Biochemist: What is the target, and where is the site?

Structural biologist: It is a bacterial protein containing a DUF3387 domain. The site is mostly helical, mixing hydrophobic side chains with polar and charged ones.

Biochemist: The target sequence is: MAKKGKTDPTPTEAQVEQYEMLYPILTNLLVETKELSKKKPDNPLNKLKVQMVNKILLQVKDVLANDPALQFLDMLDDETLPSNSDAVFIIAQYEAAMEQFRSKHYYQDKNTYKMRWHTK

The starting design, an 81-residue minibinder, is: SEEFREDAFRLKELLENLNDDNSDEFIDALSKFIDSITSKQITELMKFVIRFLFSDTDDEEEREELLEKLEDELDEIEEEN

This is the structural model for those sequences.
Amino acid sequence: MAKKGKTDPTPTEAQVEQYEMLYPILTNLLVETKELSKKKPDNPLNKLKVQMVNKILLQVKDVLANDPALQFLDMLDDETLPSNSDAVFIIAQYEAAMEQFRSKHYYQDKNTYKMRWHTK
Amino acid sequence: SEEFREDAFRLKELLENLNDDNSDEFIDALSKFIDSITSKQITELMKFVIRFLFSDTDDEEEREELLEKLEDELDEIEEEN
């Protein structure tokens, strides 16, 4: 396996399951945060919202534990509290990382045209 | 399951009456679901919580519709058992 030159480990079935449950939550979170940012971009995200978002982001980091993107993924600051627009920027990085993770490990079967995960 | 339904109703109650005094309790109740997202029911519950909390408008009709929908789904789980 090491001689095949893989730079990115293939996900386990458990990681794929976690991904599938978590991705819709993350996407929804970004949509809702963008709506707040449209109305009041400079208002701070309150501490309760920051705590909830960070719990979700920790689960995303767990899915991406072996992915190179992890080094660029920051948590929201629960002391200074980000603005709504800052939160959008940070959460968007997680969504982009999850999309890249899918694009690397999710493929279309040439014969059936069905989408499938590469898993170990 | 009965435990899922009870925990979800507790979360709904805290969410409906959320204030500075019960925010720690709300986070604790929420953590029971976030720390192990293992089912579609939990995914849908979390999406509901996010939408409800992040709705900062005076759209009371939408807010009431969301709470009613959640309550109906939780009651449906009990009836199936």
């Amino acid at each position: 396996m090491a001689k095949k030159g893989k730079t990115d480990p293939t996900p386990t079935e458990a990681q794929v399951e976690q991904y599938e449950m978590l991705y819709p939550i993350l996407t929804n979170l970004l949509v809702e945060t963008k709506e707040l940012s449209k109305k009041k971009p400079d208002n701070p995200l309150n501490k309760l919202k920051v705590q909830m978002v960070n719990k979700i982001l920790l689960q995303v980091k767990d899915v991406l534990a072996n992915d190179p993107a992890l080094q660029f993924l920051d948590m929201l600051d629960d002391e200074t509290l980000p603005s709504n627009s800052d939160a959008v920027f940070i959460i968007a990085q997680y969504e982009a990382a999850m999309e890249q993770f899918r694009s690397k490990h999710y493929y279309q079967d040439k014969n059936t045209y069905k989408m499938r995960w590469h898993t170990k | 399951s009965e435990e899922f339904r009870e925990d979800a109703f507790r979360l709904k109650e805290l969410l409906e009456n959320l204030n500075d005094d019960n925010s720690d309790e709300f986070i604790d109740a929420l953590s029971k679901f976030i720390d192990s997202i293992t089912s579609k029911q939990i995914t849908e519950l979390m999406k509901f919580v996010i939408r409800f909390l992040f709705s900062d408008t005076d759209d009371e009709e939408e807010r009431e519709e969301l709470l009613e929908k959640l309550e109906d789904e939780l009651d449906e789980i009990e009836e199936e058992n």

What are the comparisons based on?

Structural biologist: Every structure and binding outcome here is computed rather than measured. Each candidate adds substitutions to the current lead, initially the starting design, which meets the target mainly through its second and third helices.

Biochemist: Is methionine in place of Phe54, in the binder's third helix, better, worse or the same as the current lead?

Structural biologist: Worse, by prediction. The phenylalanine ring fills a broad patch on the target. Methionine still reaches the target's Glu32, Thr33, Lys49 and Met52 but loses Leu29, Leu36 and Leu45, suggesting that it covers too little in this setting.

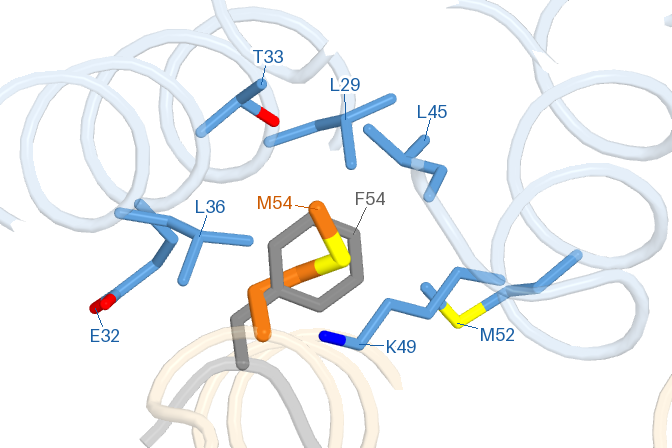
Methionine in place of Phe54 near the target's Leu29, Leu36 and Met52, with the old side chain gray, the new one orange and target residues blue. Only one of the repeated predictions is pictured each time, with dashes for its possible hydrogen bonds; the description keeps to bonds found in a majority of the models.

Biochemist: Tell me whether glutamate in place of Thr43, in the same helix, leaves binding better or worse.

Structural biologist: It is predicted to be worse. Threonine hydrogen-bonds to the backbone of the target's Met21 and rests against Pro24 and Ile25. Glutamate keeps only the Pro24 contact, probably because it is long, charged and has no hydroxyl to donate that bond.

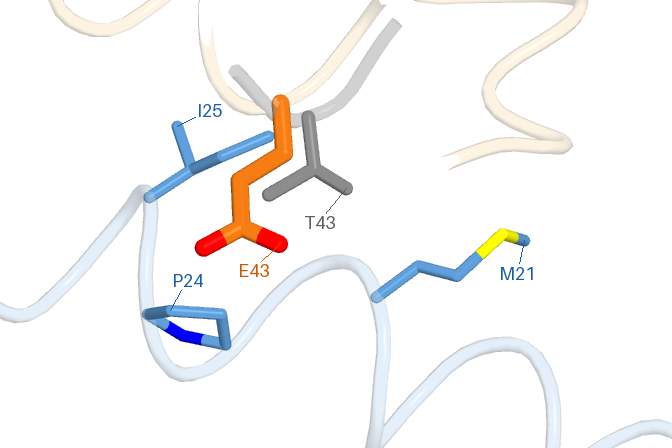
Glutamate in place of Thr43, with the target's Met21, Pro24 and Ile25.

Biochemist: A colleague expects poorer binding with leucine in place of Ile50 and glutamine in place of Leu53, both in the third helix. Is that so?

Structural biologist: No, predicted binding is comparable. Leucine keeps the target's Leu29 and Ile56 while losing Glu32 and Met52. Glutamine touches the target's Met52 as Leu53 does, and the binder's Phe26 now reaches it too, perhaps compensating. The lead stays.

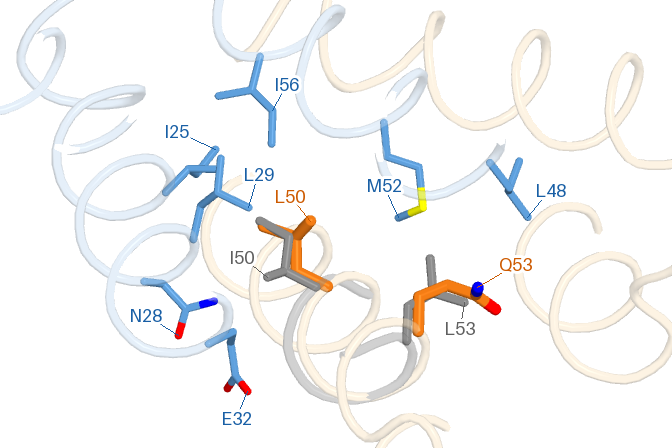
Leucine in place of Ile50 and glutamine in place of Leu53, with the target's Leu29, Met52 and Ile56.

Biochemist: Would alanine in place of Leu53, with methionine in place of Phe54, hurt the binder's grip?

Structural biologist: No, it is predicted to improve, and this becomes the current lead. Alanine still touches the target's Met52, while methionine now retains Leu29 and Leu36 and adds Val53. The binder's Asp24 gains a salt bridge to the target's Lys47 and a hydrogen bond to Gln51. Since methionine alone fares worse, its smaller neighbor may let the helix settle differently, though alanine alone is untested.

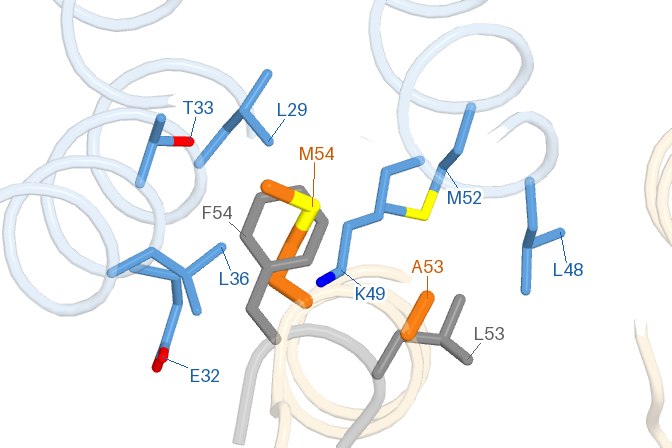
Alanine in place of Leu53 and methionine in place of Phe54, with the target's Leu29, Leu36 and Met52.

Biochemist: Judge alanine in place of the binder's Val49, with asparagine in place of Met54, a helical turn along. Does binding drop?

Structural biologist: Yes, it drops steeply in the prediction. Valine and alanine both just graze the target's Met52. Asparagine trades methionine's broad packing for contact with only the target's Lys49, including a hydrogen bond. That lost hydrophobic coverage is the likelier cause, although the substitutions come together.

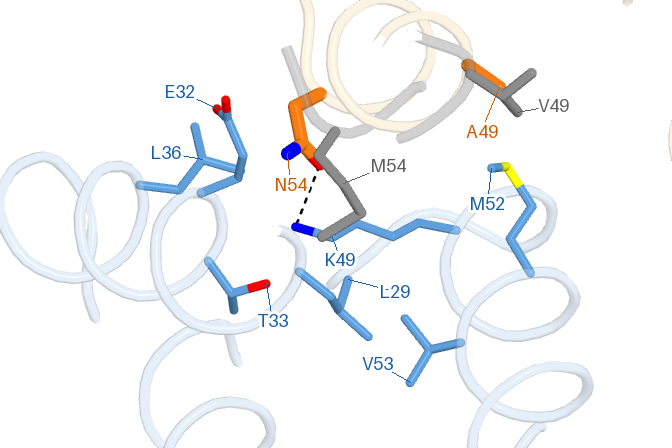
Alanine in place of Val49 and asparagine in place of Met54, with the target's Leu29, Lys49 and Met52.

Biochemist: In the second helix, is arginine in place of Asp24, with tyrosine in place of Ile27, better, worse or the same?

Structural biologist: Far worse, as modelled, and the binder shifts position. Arginine loses aspartate's bonds to the target's Lys47 and Gln51, touching Leu48 instead. Tyrosine keeps the target's Leu48 and Met52 but exchanges Gln51 and Lys55 for Lys49. Charge reversal near a lysine, the bulky ring, or both could be responsible.

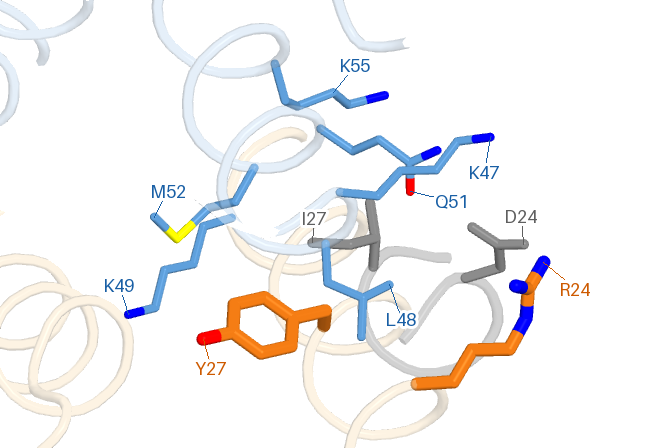
Arginine in place of Asp24 and tyrosine in place of Ile27, with the target's Lys47, Leu48 and Gln51.

Biochemist: Does arginine in place of Ser23, in that helix, with glutamine in place of Met54, leave binding better or worse?

Structural biologist: Much worse, by prediction. In the lead, serine lies against the target's Leu48 and methionine covers the patch around Leu29 and Met52. This candidate has no reliable modelled placement, so I cannot describe new contacts or divide the blame.

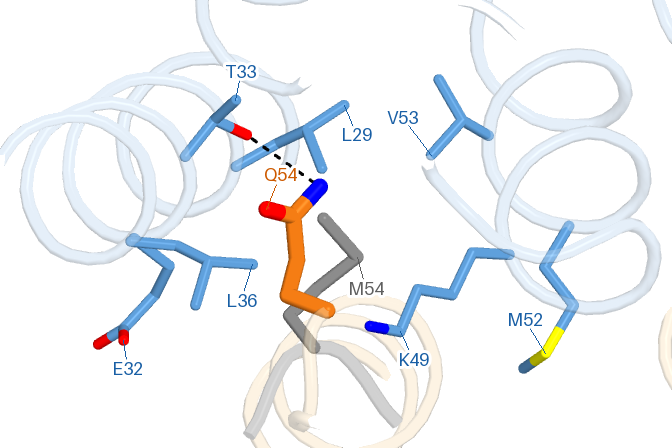
Glutamine in place of Met54, with the target's Leu29, Lys49 and Met52.

Biochemist: My colleague expects weaker binding with phenylalanine in place of Leu18, in a binder loop, and arginine in place of its third-helix Lys47. Do you agree?

Structural biologist: No, computed binding is about equal. Phenylalanine meets the target's Leu48 just as leucine does, while arginine only brushes Asn28, which lysine lies against. The larger side chains find no new partners, and neither is kept.

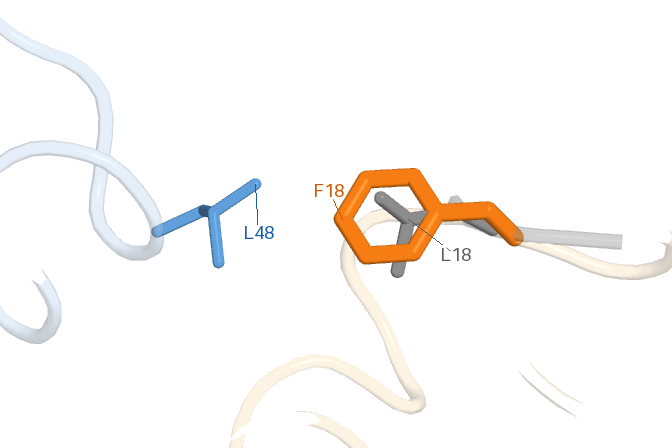
Phenylalanine in place of Leu18, with the target's Leu48.

Biochemist: Would threonine in place of Ile42 and leucine in place of Met54, both third-helix substitutions, hurt the grip?

Structural biologist: Yes, the prediction is much weaker binding. Threonine gives up isoleucine's contact with the target's Met21. Leucine makes a backbone hydrogen bond to the target's Lys49 but loses Leu29, Thr33, Leu36 and Val53, and the binder's Asp24 loses its bonds. Branched leucine may fit less well than flexible methionine, but either substitution could contribute.

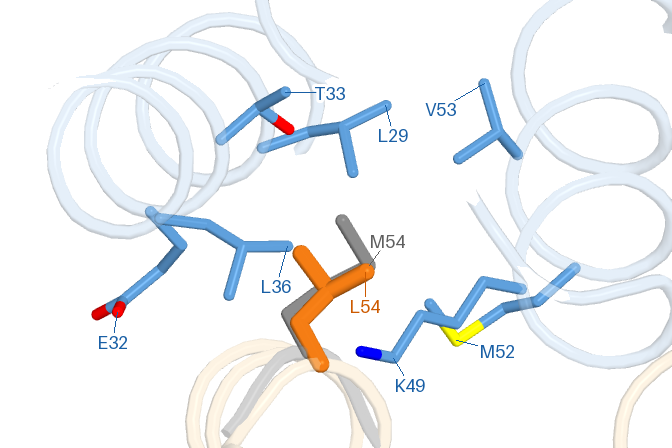
Leucine in place of Met54, with the target's Leu29, Leu36 and Lys49.

Biochemist: Judge histidine in place of Ser39 and tryptophan in place of Ile42, early in the third helix. Does binding fall?

Structural biologist: Yes, predicted binding falls. Both positions still touch the target's Met21, and tryptophan adds Ile25. However, the binder's Thr43 loses its hydrogen bond and its own Ile25 contact, so the rings may crowd a useful neighbor.

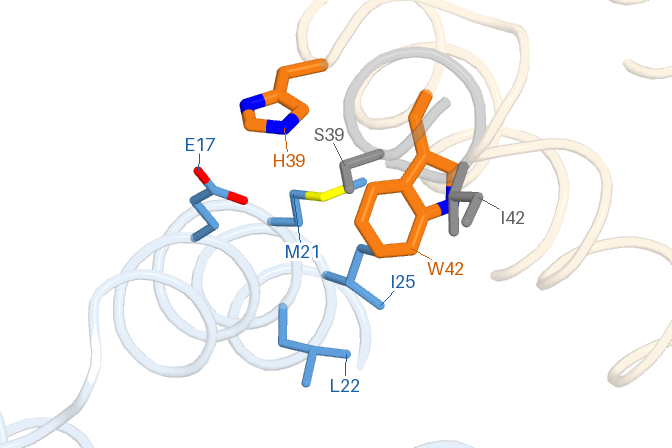
Histidine in place of Ser39 and tryptophan in place of Ile42, with the target's Met21 and Ile25.

Biochemist: Is histidine in place of the binder's Lys47 better, worse or the same?

Structural biologist: Far worse, in the prediction. Histidine keeps lysine's contact with the target's Asn28 and adds a hydrogen bond there. Yet the binder's Thr43 loses its hydrogen bond and Asp24 its salt bridge, so the local gain may come at the expense of the wider fit.

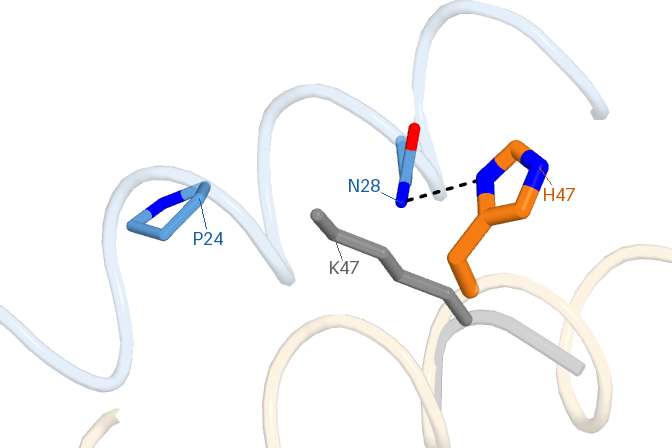
Histidine in place of the binder's Lys47, with the target's Pro24 and Asn28.

Biochemist: And does isoleucine in place of the binder's Lys47 leave binding better or worse?

Structural biologist: Better, as computed, making this the current lead. Isoleucine also lies against the target's Asn28, with a backbone hydrogen bond, and the bonds lost with histidine survive. A compact aliphatic side chain may sit more comfortably here, though packing changes elsewhere are mixed and only partly explain the gain.

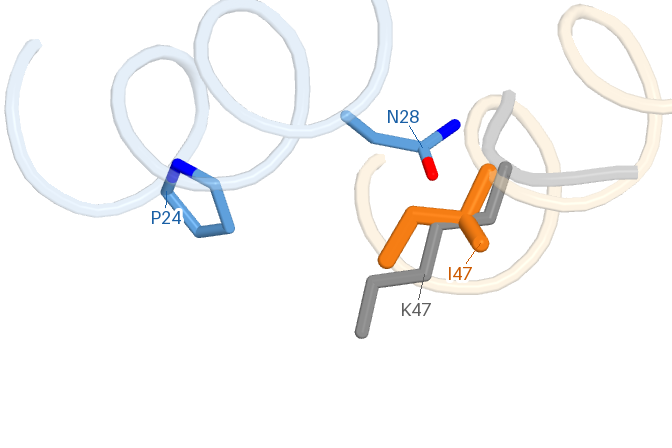
Isoleucine in place of the binder's Lys47, with the target's Pro24 and Asn28.

Biochemist: My colleague suspects poorer binding with glutamate in place of both Asp20, in a binder loop, and its Val49. Is that true?

Structural biologist: Yes, predicted binding is far poorer. Asp20 rests on the target's Asn46, whereas glutamate only skims Asn46 and Lys47. Glu49 keeps valine's contact with the target's Met52, putting a charge against a hydrophobic side chain. That could be costly, but the contacts alone do not explain so large a drop.

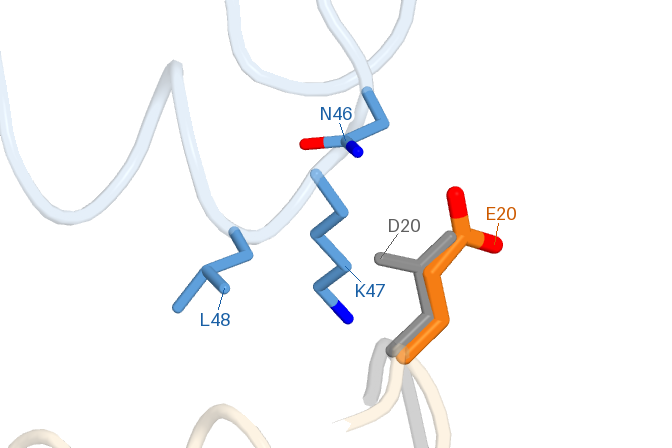
Glutamate in place of Asp20, with the target's Asn46, Lys47 and Leu48.

Biochemist: Would lysine in place of Arg51, in the third helix, hurt the grip?

Structural biologist: Yes, it is expected to weaken binding. In this lead, arginine only grazes the target's Asn28 and Glu32, while lysine lies against Glu32 with the same positive charge. These contacts offer no clear explanation.

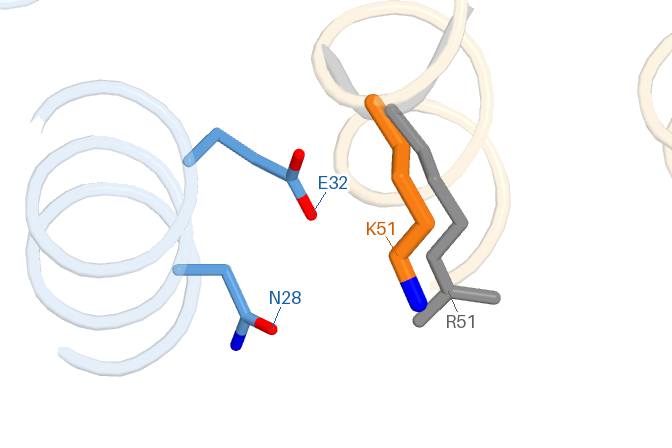
Lysine in place of Arg51, with the target's Asn28 and Glu32.

Biochemist: Judge methionine in place of the binder's Ile27, with asparagine in place of its Ser39. Does binding drop?

Structural biologist: No, it climbs in the prediction, and this becomes the current lead. Methionine keeps the target's Gln51 and Met52 and extends to Lys55. Asparagine stays against the target's Met21 but loses serine's hydrogen bond to Glu17, and the binder's Ile50 regains Met52. Methionine's reach may help, but neither substitution is tested alone.

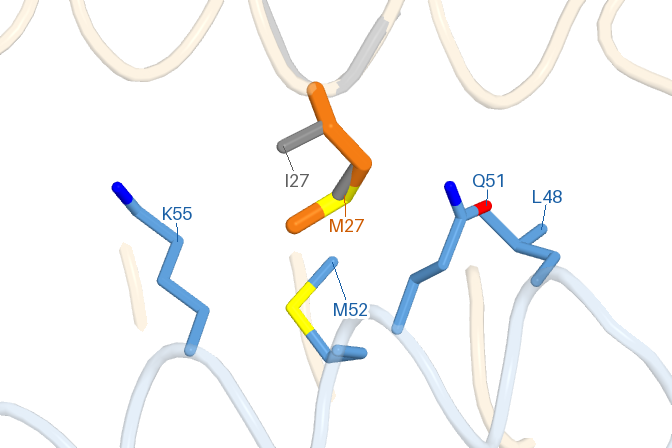
Methionine in place of Ile27, with the target's Gln51, Met52 and Lys55.

Biochemist: Is arginine in place of Glu65, in the fourth helix, better, worse or the same?

Structural biologist: The same, by prediction. Neither side chain makes lasting contact with the target, which probably explains why reversing the charge matters so little. The lead stands.

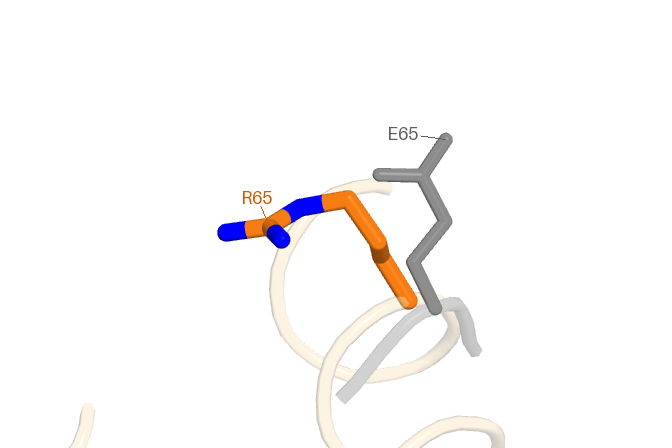
Arginine in place of Glu65, with no target residue close enough to draw.

Biochemist: Do glutamate in place of Thr43 and lysine in place of Arg51, together, leave the binder better or worse?

Structural biologist: Far worse, as modelled. Glutamate keeps the target's Pro24 and Ile25 but loses the hydrogen bond to Met21. Lysine touches the target's Glu32 without the salt bridge arginine makes in this lead, and the binder's Asp24 loses its bonds too. Each substitution is unfavorable alone in an earlier lead, so both plausibly contribute.

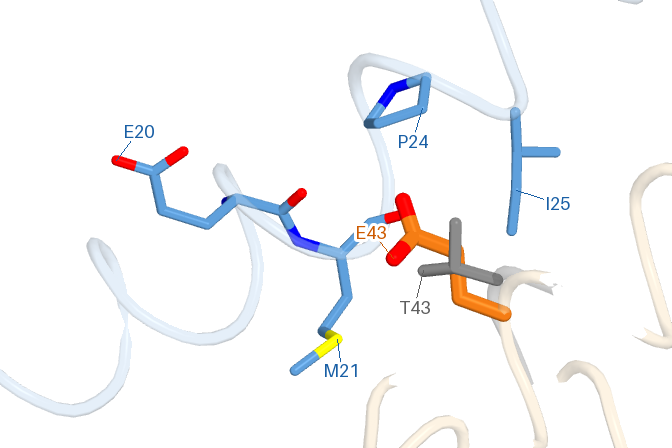
Glutamate in place of Thr43, with the target's Met21, Pro24 and Ile25.

Biochemist: My colleague thinks glutamate in place of Asp28, in the second helix, binds more poorly. Does it?

Structural biologist: No, predicted binding is comparable. Both residues are acidic and neither engages the target consistently, so the lead is unchanged.

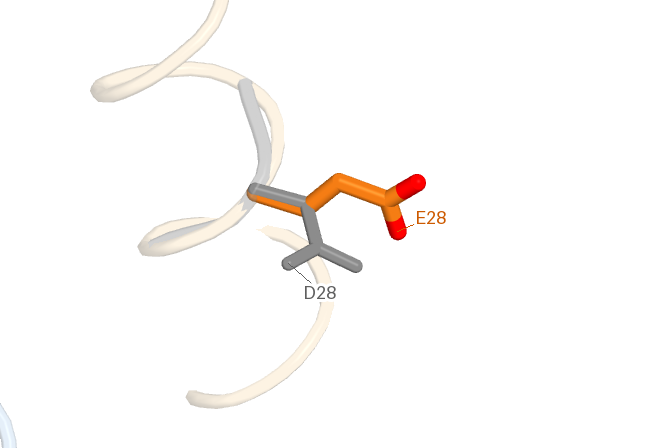
Glutamate in place of Asp28, with no target residue close enough to draw.

Biochemist: Which design is best overall?

Structural biologist: The one carrying Met27, Asn39, Ile47, Ala53 and Met54. It is predicted to bind far better than the starting design, with a confidently modelled interface.

Its sequence is: SEEFREDAFRLKELLENLNDDNSDEFMDALSKFIDSITNKQITELMIFVIRFAMSDTDDEEEREELLEKLEDELDEIEEEN

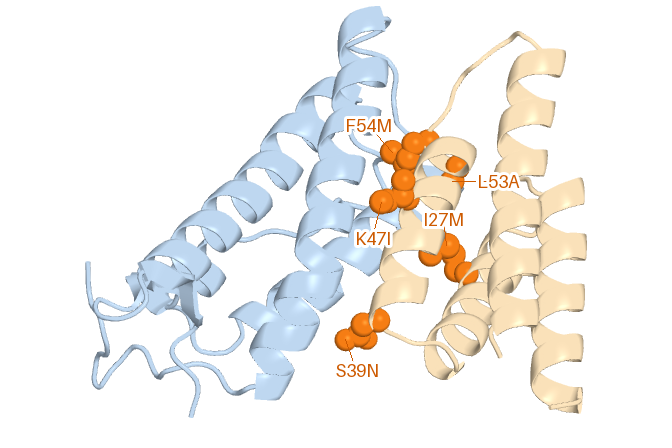
The whole final complex, target pale blue and binder pale orange, with side chains that differ from the start as orange spheres.

Biochemist: What does this target want from a binder?

Structural biologist: The predictions favor hydrophobic packing around its Leu29 and Met52, supplied by the binder's Ile50 and Met54, with methionine favored when small Ala53 sits beside it. They also favor isoleucine at binder position 47, against the target's Asn28, and the pairing of Met27 with Asn39. The binder's Leu18 and Phe26 cover the target's Leu48, while its Ile42 and Met46 cover Met21 and Ile25.

Among polar contacts, they favor keeping the binder's Thr43 bonded to the target's Met21 backbone, Arg51 facing the target's Glu32, and acidic Asp24 near the target's Lys47 and Gln51.

They disfavor glutamate at binder position 43, histidine at 47 and lysine at 51. Combinations with polar residues or leucine at 54, rings at 39 and 42, arginine at 24 or glutamate at 49 also fare poorly, although individual blame is uncertain. An added hydrogen bond or a larger side chain appears to offer little if the surrounding contacts are lost.